The target is a tetratricopeptide-like helical protein from Chlorella, and the design is a 72-residue minibinder. The site poses a mixed chemical problem. Greasy side chains line the target's helices, with more near its C-terminal end, while acidic and basic residues stand around them. A binder has to bury the first kind and answer the charges of the second. Every structure described here, and every gain, loss or tie, is a computed estimate and not a measurement.

Target sequence: MQAVFASSVRAVAPQRASRRPANSQQRQQARRQLTVRAAGDFVPSEAARVDPEDAKGAIAIGLKFTNAGNWAQGQEYFERALELPGTGLKRWRDKPPALSTGELTAALYNIACCRSRLGDIDNGLVALAGCVEQGYRDFRQLRSDPDLEALRADERFEGLMRRFERQETQEKKGFLGLF

Starting design: MPSEAELRAMYREVLNASRQRYVNSDGDLPEEEVEIVKSLRRAYEAYQQSGSEEAARQVEHYYRAYLAYLKQ

Modelled complex:
Amino acid sequence: MQAVFASSVRAVAPQRASRRPANSQQRQQARRQLTVRAAGDFVPSEAARVDPEDAKGAIAIGLKFTNAGNWAQGQEYFERALELPGTGLKRWRDKPPALSTGELTAALYNIACCRSRLGDIDNGLVALAGCVEQGYRDFRQLRSDPDLEALRADERFEGLMRRFERQETQEKKGFLGLF
Amino acid sequence: MPSEAELRAMYREVLNASRQRYVNSDGDLPEEEVEIVKSLRRAYEAYQQSGSEEAARQVEHYYRAYLAYLKQ
């Protein structure tokens, strides 16, 4: 599934495959700003969603929502992940483990994306800074990810990126050396 | 003695505050602030591994040092 369903409307390929896709596309275009029909409405029923038991479960559910364009629900699950057991640091008295670095960066990155899409720029930038502080280093993706466009438009973004990139070679110093 | 939930809240409050300050500054965080936050992180990780009263006191100590630093 590429795009179109995937990412694109397959204009030429069997566009009249079983139904009249053209009709659906016209409706989708006319109502684009209300909902992303294909993306936002394809998530599993909310009634089937119960509390995830661990951070990876919450992240997986959040990704299903954001892949479908539901940024508000996705954010709720990524925030939830920060409160759930992870697969990282083993804790005393056999308590559930803390989140691993991977789980922390995945949750924070996706929170930044959700907040960007929802227009919460201040808190989106805070989540982004937290993601990089926790070890995320793919700065090319930060500059190109469509879901971070609103954060990139904020006047603070380039200053943050310059500081992130400068500090990468000195990870034991400054904000990125908080480990 | 602060509870586990209180120690976690102290840690998260400092992390969030330092991230907010970093986002809203033109430069890096001052070295003094960075050292306090690093010390708090080390103390909190030690607490998560041991549950010891000493680690818990260190978390609370660096939390209060951070608040005092911010009030300068």

In the starting model, binder helix 1 does most of the work. Glu4 pairs with target Arg91 and Lys95, Arg8 and Arg12 with target Glu83, and Arg19 with target Glu133. Tyr22 and Val23 sit on the greasy helical surface. Helix 2 adds Arg41, also paired with Glu133, and Gln48 and Gln49 against target Leu89. This design is the first current lead.

## Trial 1: D26N and G51F

Two loop replacements come together. Binder Asp26 makes only slight contact with target Arg163, and Gly51 brushes target Trp92. Given D26N and G51F, the variant is expected to fall far short of the current lead in binding the target, so the lead stands. The model settles on no trustworthy pose, so there are no new contacts to read. Losing a negative charge near Arg163 may contribute, but the pair cannot be separated.

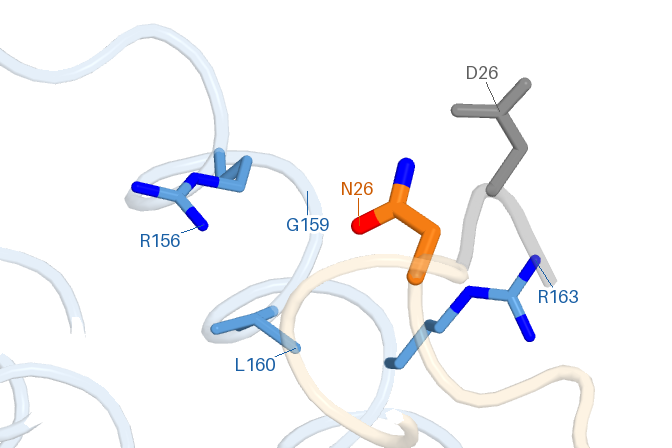
D26N in close-up, with the old side chain gray, the new one orange and target residues Arg156, Gly159, Leu160 and Arg163 blue. In every panel, a dashed line is a polar contact in that particular model; the text follows the consensus of the predictions, so the two can differ.

## Trial 2: N24R

Binder Asn24, on helix 1, hydrogen-bonds to target Arg156. N24R is predicted to weaken binding to the target severely, and the current lead is kept. No reliable pose emerges. The likely reason is charge: the replacement sets one arginine against another, where a neutral polar side chain had been a partner.

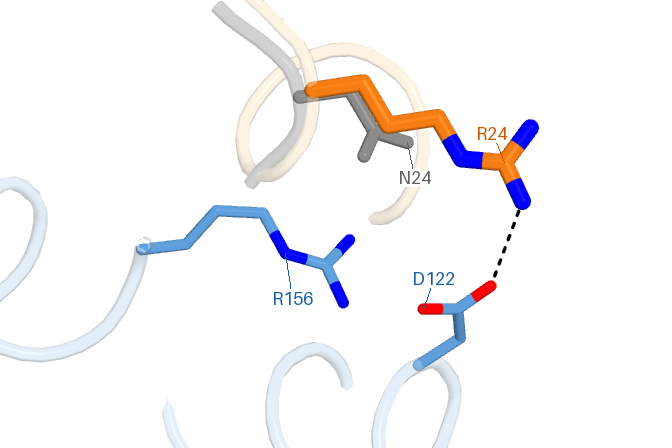
N24R in close-up, with target residues Asp122 and Arg156.

## Trial 3: R19H and V34A

Binder Arg19 packs against target Val126 and Gly130 and forms a salt bridge with target Glu133. Val34, on helix 2, has no steady target contact. Together, R19H and V34A likely disfavor complex formation, by a large predicted margin, and the variant is dropped. The model gives no dependable placement. Histidine is mostly uncharged at neutral pH, so a weaker answer to Glu133 is a plausible cause, though V34A is not ruled out.

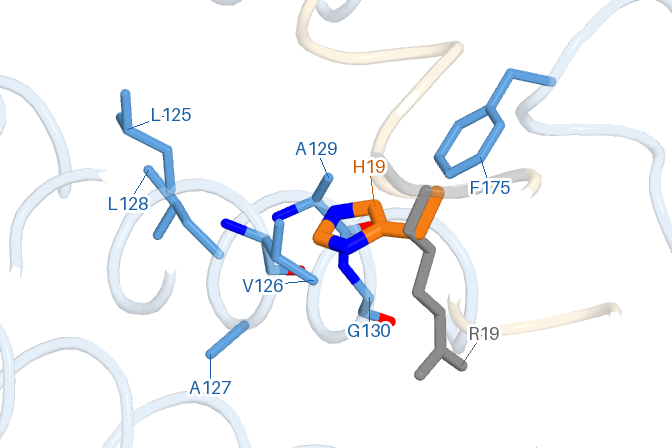
R19H laid onto the earlier design's pose, with target residues including Val126, Ala129, Gly130 and Phe175.

## Trial 4: R8Y

Binder Arg8, near the start of helix 1, forms a salt bridge with target Glu83. Given R8Y, the variant is expected to fall far short of the current lead, which therefore stays in place. Its pose cannot be trusted. Tyrosine is aromatic but neutral, so it probably leaves Glu83 without the charge partner that Arg8 supplied.

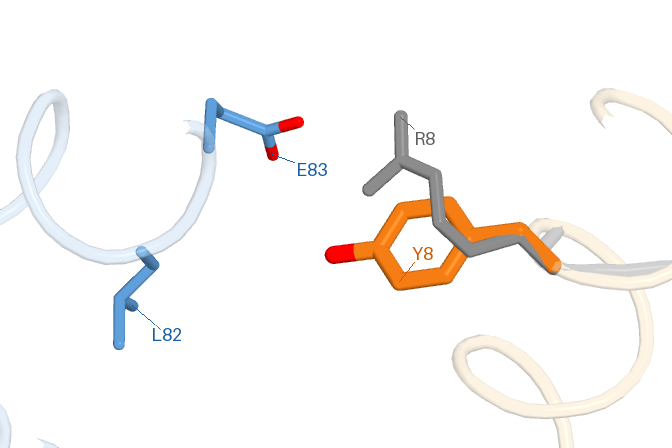
R8Y laid onto the earlier design's pose, with target residues Leu82 and Glu83.

## Trial 5: L15E and D26N

Binder Leu15, on helix 1, lies lightly against target Glu133, and Asp26 just reaches target Arg163. L15E with D26N is predicted to weaken binding to the target greatly, and the lead is unchanged. Again the model offers no pose worth interpreting. A new glutamate near Glu133 would place like charges together, a possible cause, but D26N is present too.

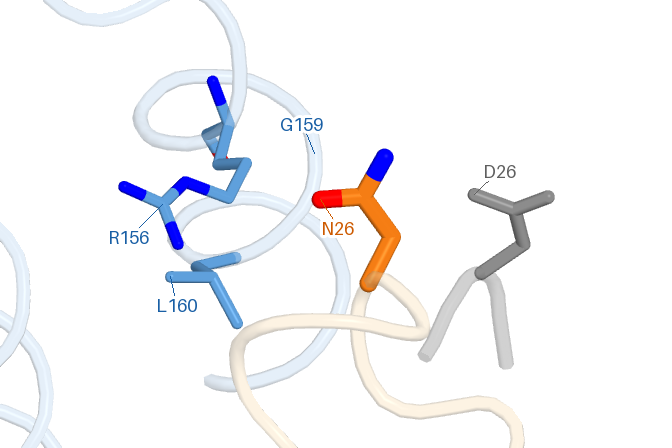
D26N in close-up, with target residues Arg156, Gly159 and Leu160.

## Trial 6: R19N

Here position 19 changes alone. Binder Arg19 packs on target Val126 and Gly130 and pairs with Glu133. R19N likely disfavors complex formation, again by a wide predicted margin, so Arg19 is retained. The binder shifts, and Asn19 keeps only faint contact with Val126, Ala129, Gly130 and Glu133. Asparagine is shorter and uncharged, so it probably loses both the packing and the salt bridge.

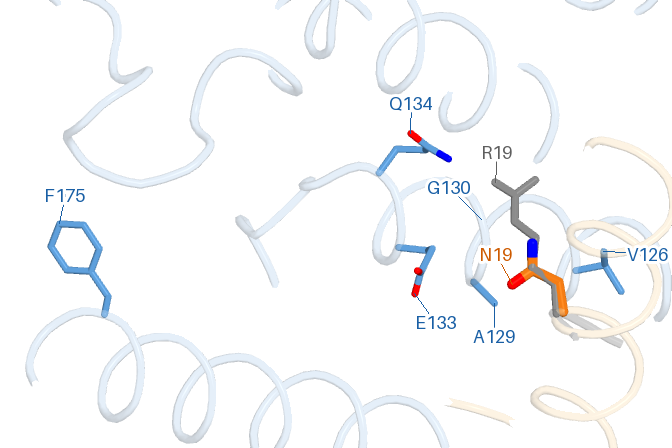
R19N in close-up, with target residues including Val126, Gly130, Glu133 and Phe175.

## Trial 7: E45R

Binder Glu45, on helix 2, has little more than a passing contact with target Leu89. Given E45R, the variant is expected to surpass the current lead in binding the target, and it becomes the new lead. Arg45 now packs on Leu89. The longer side chain probably covers more of that leucine.

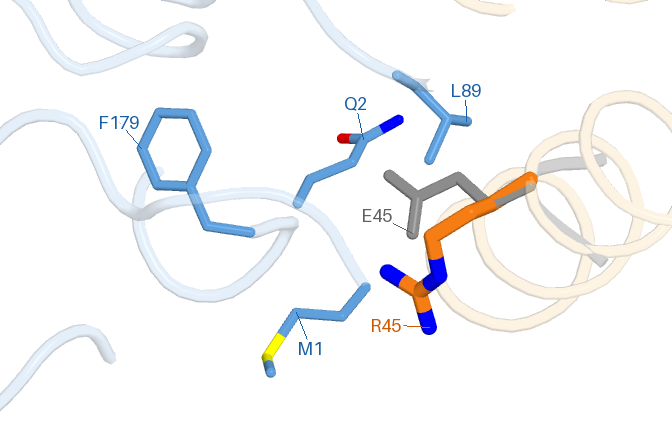
E45R in close-up, with target residues Met1, Gln2, Leu89 and Phe179.

## Trial 8: S25M and G27D

Both replacements fall in the loop between the binder's helices. Ser25 and Gly27 each make a backbone hydrogen bond to target Arg163. S25M with G27D is predicted to strengthen binding to the target, and both are carried forward. The two backbone bonds survive a shift in pose, and Asp27 gains a salt bridge with target Arg166. Nearby, Asp28 gives up its own salt bridge with Arg166 but packs on target Gly174 and hydrogen-bonds to the backbone of Phe175, while Leu29 packs on Phe175. An acidic residue suits this basic patch, though the share owed to each replacement is unknown.

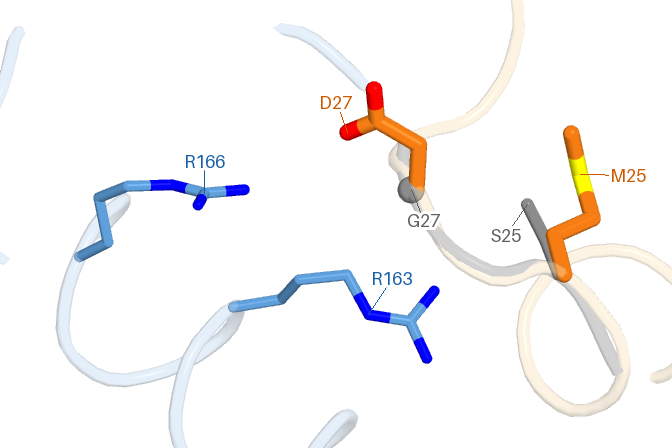
G27D and S25M in close-up, with target residues Arg163 and Arg166.

## Trial 9: R19A and R41M

In the new lead, binder Arg19 packs on target Gly130 and Phe175 and pairs with Glu133. Arg41, on helix 2, also pairs with Glu133, packs on Leu178 and hydrogen-bonds to its backbone. R19A and R41M together likely disfavor complex formation, with a large predicted loss, and neither is kept. Ala19 has only slight contact with Val126 and Phe175, Met41 keeps its packing on Leu178, and Glu4 loses its contacts with Arg91 and Lys95. Both positive partners of Glu133 are gone, which probably matters.

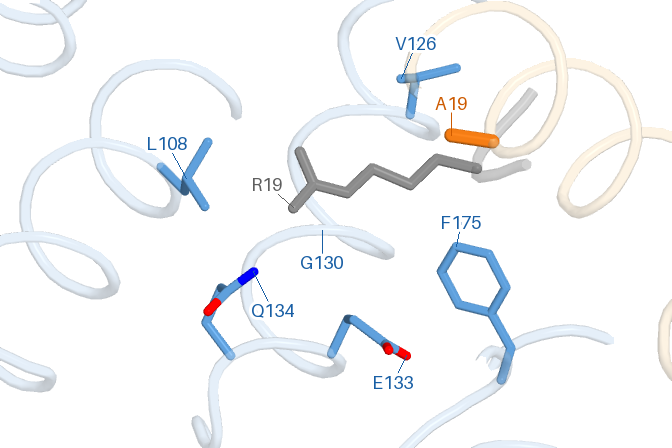
R19A in close-up, with target residues including Val126, Gly130, Glu133 and Phe175.

## Trial 10: E4S and V23F

Binder Glu4 forms salt bridges with target Arg91 and Lys95. Val23 packs on target Leu125, Val126 and Leu160. Given E4S and V23F, the variant is expected to bind far less well than the current lead, which holds. No credible pose is found. Serine cannot replace the negative charge, and phenylalanine may be too large for valine's place; the trial does not say which matters more.

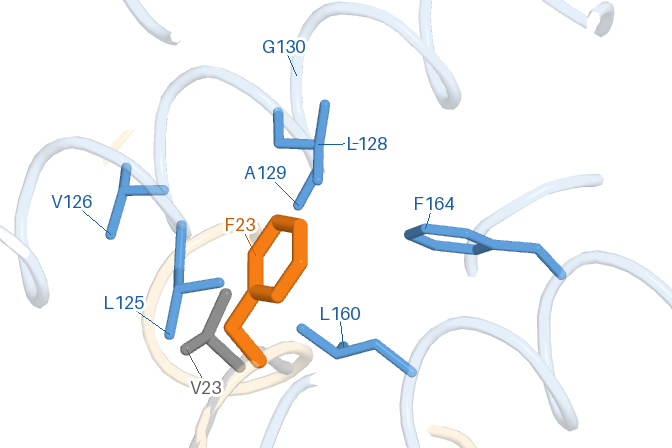
V23F laid onto the earlier design's pose, with target residues including Leu125, Val126, Leu160 and Phe164.

## Trial 11: L29F

Binder Leu29, in the loop, packs on target Phe175. L29F is predicted to weaken binding to the target by a wide margin, so Leu29 stays. Phe29 packs on Leu178 instead. Arg19 and Tyr22 both lose their packing on Phe175, and Asp28 loses its hydrogen bond to Gln167. The larger aromatic ring probably disturbs its neighbors' fit.

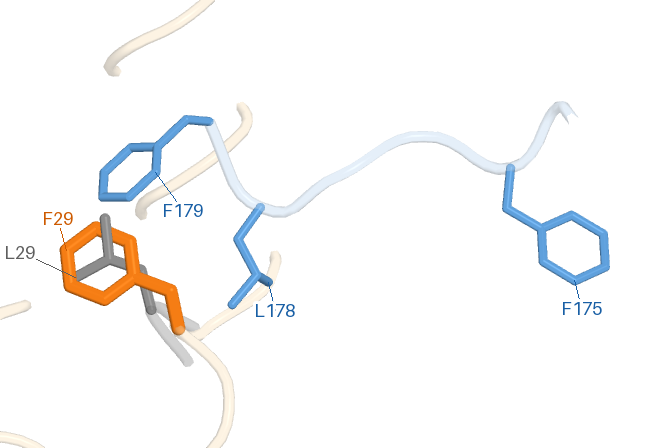
L29F in close-up, with target residues Phe175, Leu178 and Phe179.

## Trial 12: V23Q and D28G

Binder Val23 packs on target Leu125, Val126 and Leu160. Asp28 hydrogen-bonds to Gln167 and to the backbone of Phe175, and packs on Gln167 and Gly174. V23Q with D28G likely disfavors complex formation, far below the lead by prediction, and is set aside. The pose is not reliable. One replacement puts a polar group on a greasy surface and the other removes a side chain with several contacts; either could be costly.

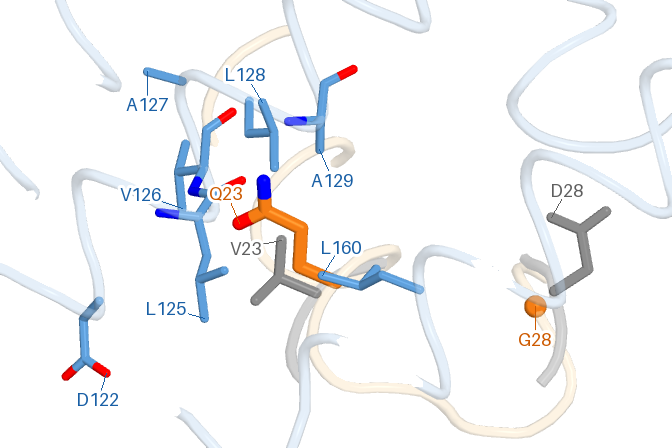
V23Q and D28G laid onto the earlier design's pose, with target residues including Leu125, Val126 and Leu160.

## Trial 13: Q20K and R41K

Binder Gln20, on helix 1, packs on target Val126. Arg41 pairs with Glu133, and packs on and hydrogen-bonds to the backbone of Leu178. Given Q20K and R41K, the variant is expected to surpass the current lead, and it takes over that role. Lys20 still packs on Val126, and Lys41 keeps the salt bridge and the backbone hydrogen bond but not the packing. Lys38 also loses its packing on Leu178. These contacts do not explain the gain.

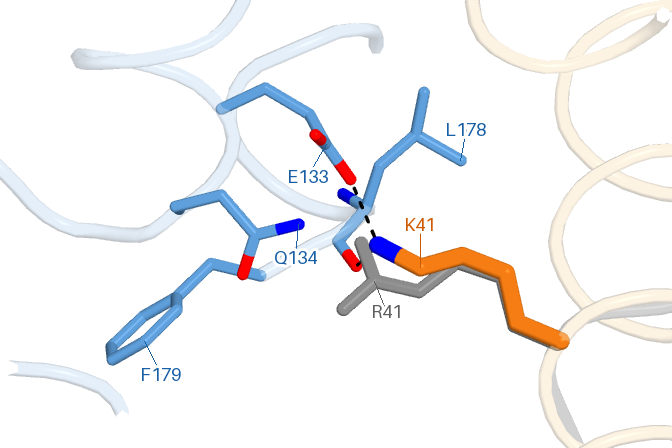
R41K in close-up, with target residues Glu133, Gln134, Leu178 and Phe179.

## Trial 14: R19Y and G51W

Binder Arg19 packs on target Gly130 and Phe175 and pairs with Glu133, while Gly51 lightly meets Trp92. R19Y with G51W is predicted to weaken binding to the target heavily, leaving the lead as it was. Yet the new contacts look rich: Tyr19 packs on Val126, Gly130, Glu133 and Phe175 and hydrogen-bonds to Glu133 and Gln134, and Trp51 packs on Trp92 and Lys95. The pose moves, however, and Glu4 loses its contacts with Arg91 and Lys95. Tyrosine's missing positive charge may count for more than its added contacts.

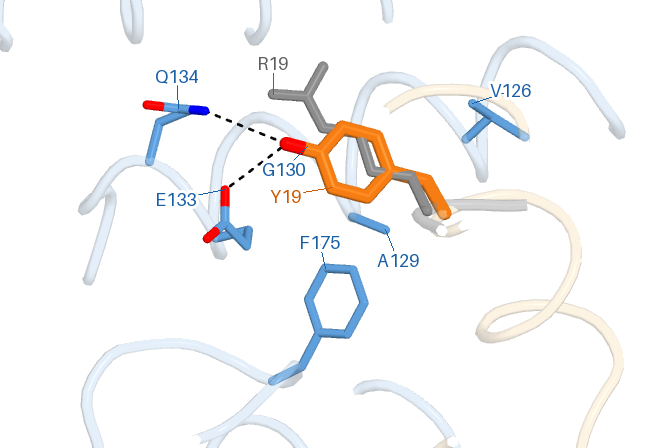
R19Y in close-up, with target residues including Val126, Glu133, Gln134 and Phe175.

## Trial 15: K41F

Binder Lys41 pairs with target Glu133 and hydrogen-bonds to the backbone of Leu178. K41F likely leaves complex formation unaffected, by prediction, and Lys41 remains in the lead. Phe41 packs on Leu178 and Phe179, and Leu15 joins it on Phe179. Greasy contact probably compensates for the lost charge pair.

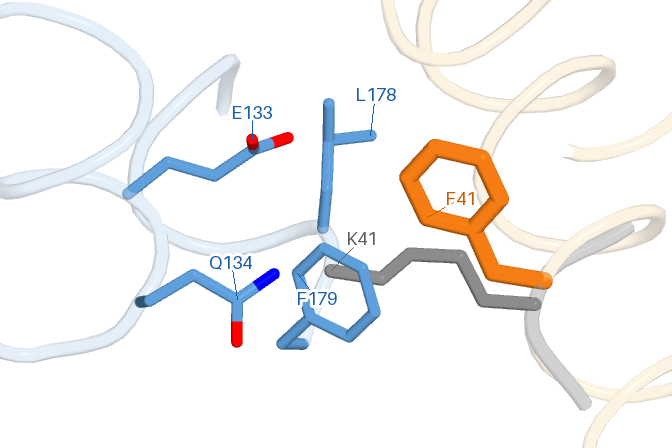
K41F in close-up, with target residues Glu133, Gln134, Leu178 and Phe179.

## Trial 16: Y22F

Binder Tyr22 packs on target Leu160, Arg163, Phe164 and Phe175, and its backbone hydrogen-bonds to Arg163. Given Y22F, the variant is expected to equal the current lead in binding the target, and the lead keeps its tyrosine. Every one of those contacts persists. The ring appears to matter here, and the hydroxyl little.

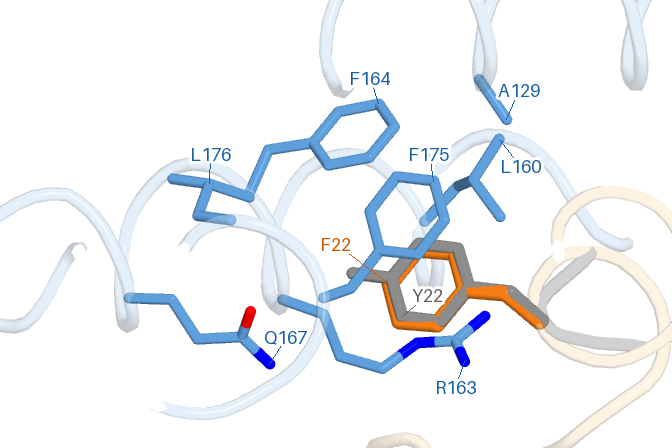
Y22F in close-up, with target residues including Leu160, Arg163, Phe164 and Phe175.

## Trial 17: Y22L and K41R

Binder Tyr22 has the contacts just described, and Lys41 pairs with Glu133 and hydrogen-bonds to the backbone of Leu178. Y22L with K41R is predicted to weaken binding to the target, plainly though not drastically, and the lead is retained. Leu22 keeps Leu160, Phe164 and the backbone bond but loses its packing on Arg163 and Phe175. Arg41 keeps only the salt bridge. Losing the aromatic ring is a likely contributor, not an isolated cause.

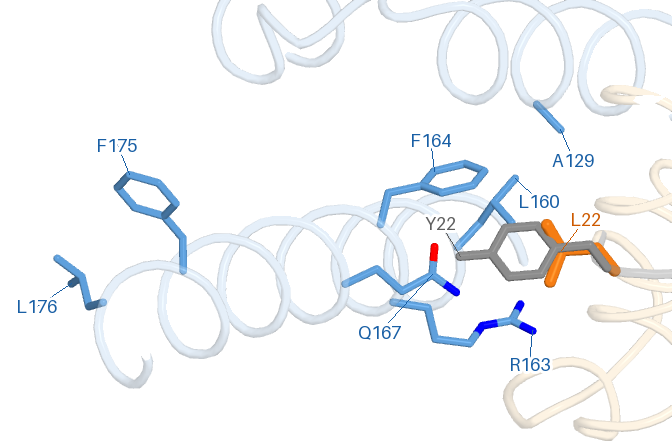
Y22L in close-up, with target residues including Leu160, Arg163, Phe164 and Phe175.

## The final design

The best design overall is the lead from trial 13, carrying Q20K, S25M, G27D, R41K and E45R. It is predicted to bind far better than the starting design, with a confidently modelled interface.

Final design: MPSEAELRAMYREVLNASRKRYVNMDDDLPEEEVEIVKSLKRAYRAYQQSGSEEAARQVEHYYRAYLAYLKQ

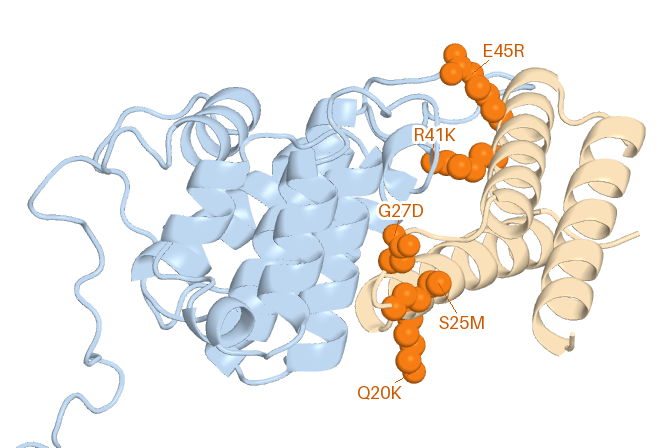
The whole final complex, with the target pale blue, the binder pale orange and the side chains that differ from the start shown as orange spheres.

## What this target wants from a binder

The predictions favor a charge-matched helix 1. Arg8 answers target Glu83, and Arg19 answers Glu133. Replacing either alone is predicted to be very costly, and no uncharged or mostly uncharged residue tried at 19 does well. Glu4 faces Arg91 and Lys95, where a negative charge fits, although its loss is tested only alongside V23F. Asn24 should stay neutral and polar beside Arg156.

Between these charges, position 22 favors an aromatic ring: phenylalanine serves as well as tyrosine, while leucine looks poorer in a paired trial. Position 23 probably wants a compact greasy side chain, since both larger and polar replacements fail in company. In the loop, Leu29 suits Phe175 better than phenylalanine does, and acidic residues at 27 and 28 suit the basic and polar surface there.

Helix 2 is more forgiving. Position 41 tolerates lysine or phenylalanine, and Arg45 covers Leu89 better than glutamate. What to avoid is an arginine facing Arg156, a neutral residue opposite Glu83 or Glu133, and trust in contact counts alone: Tyr19 gains many contacts in a variant still predicted to bind far worse.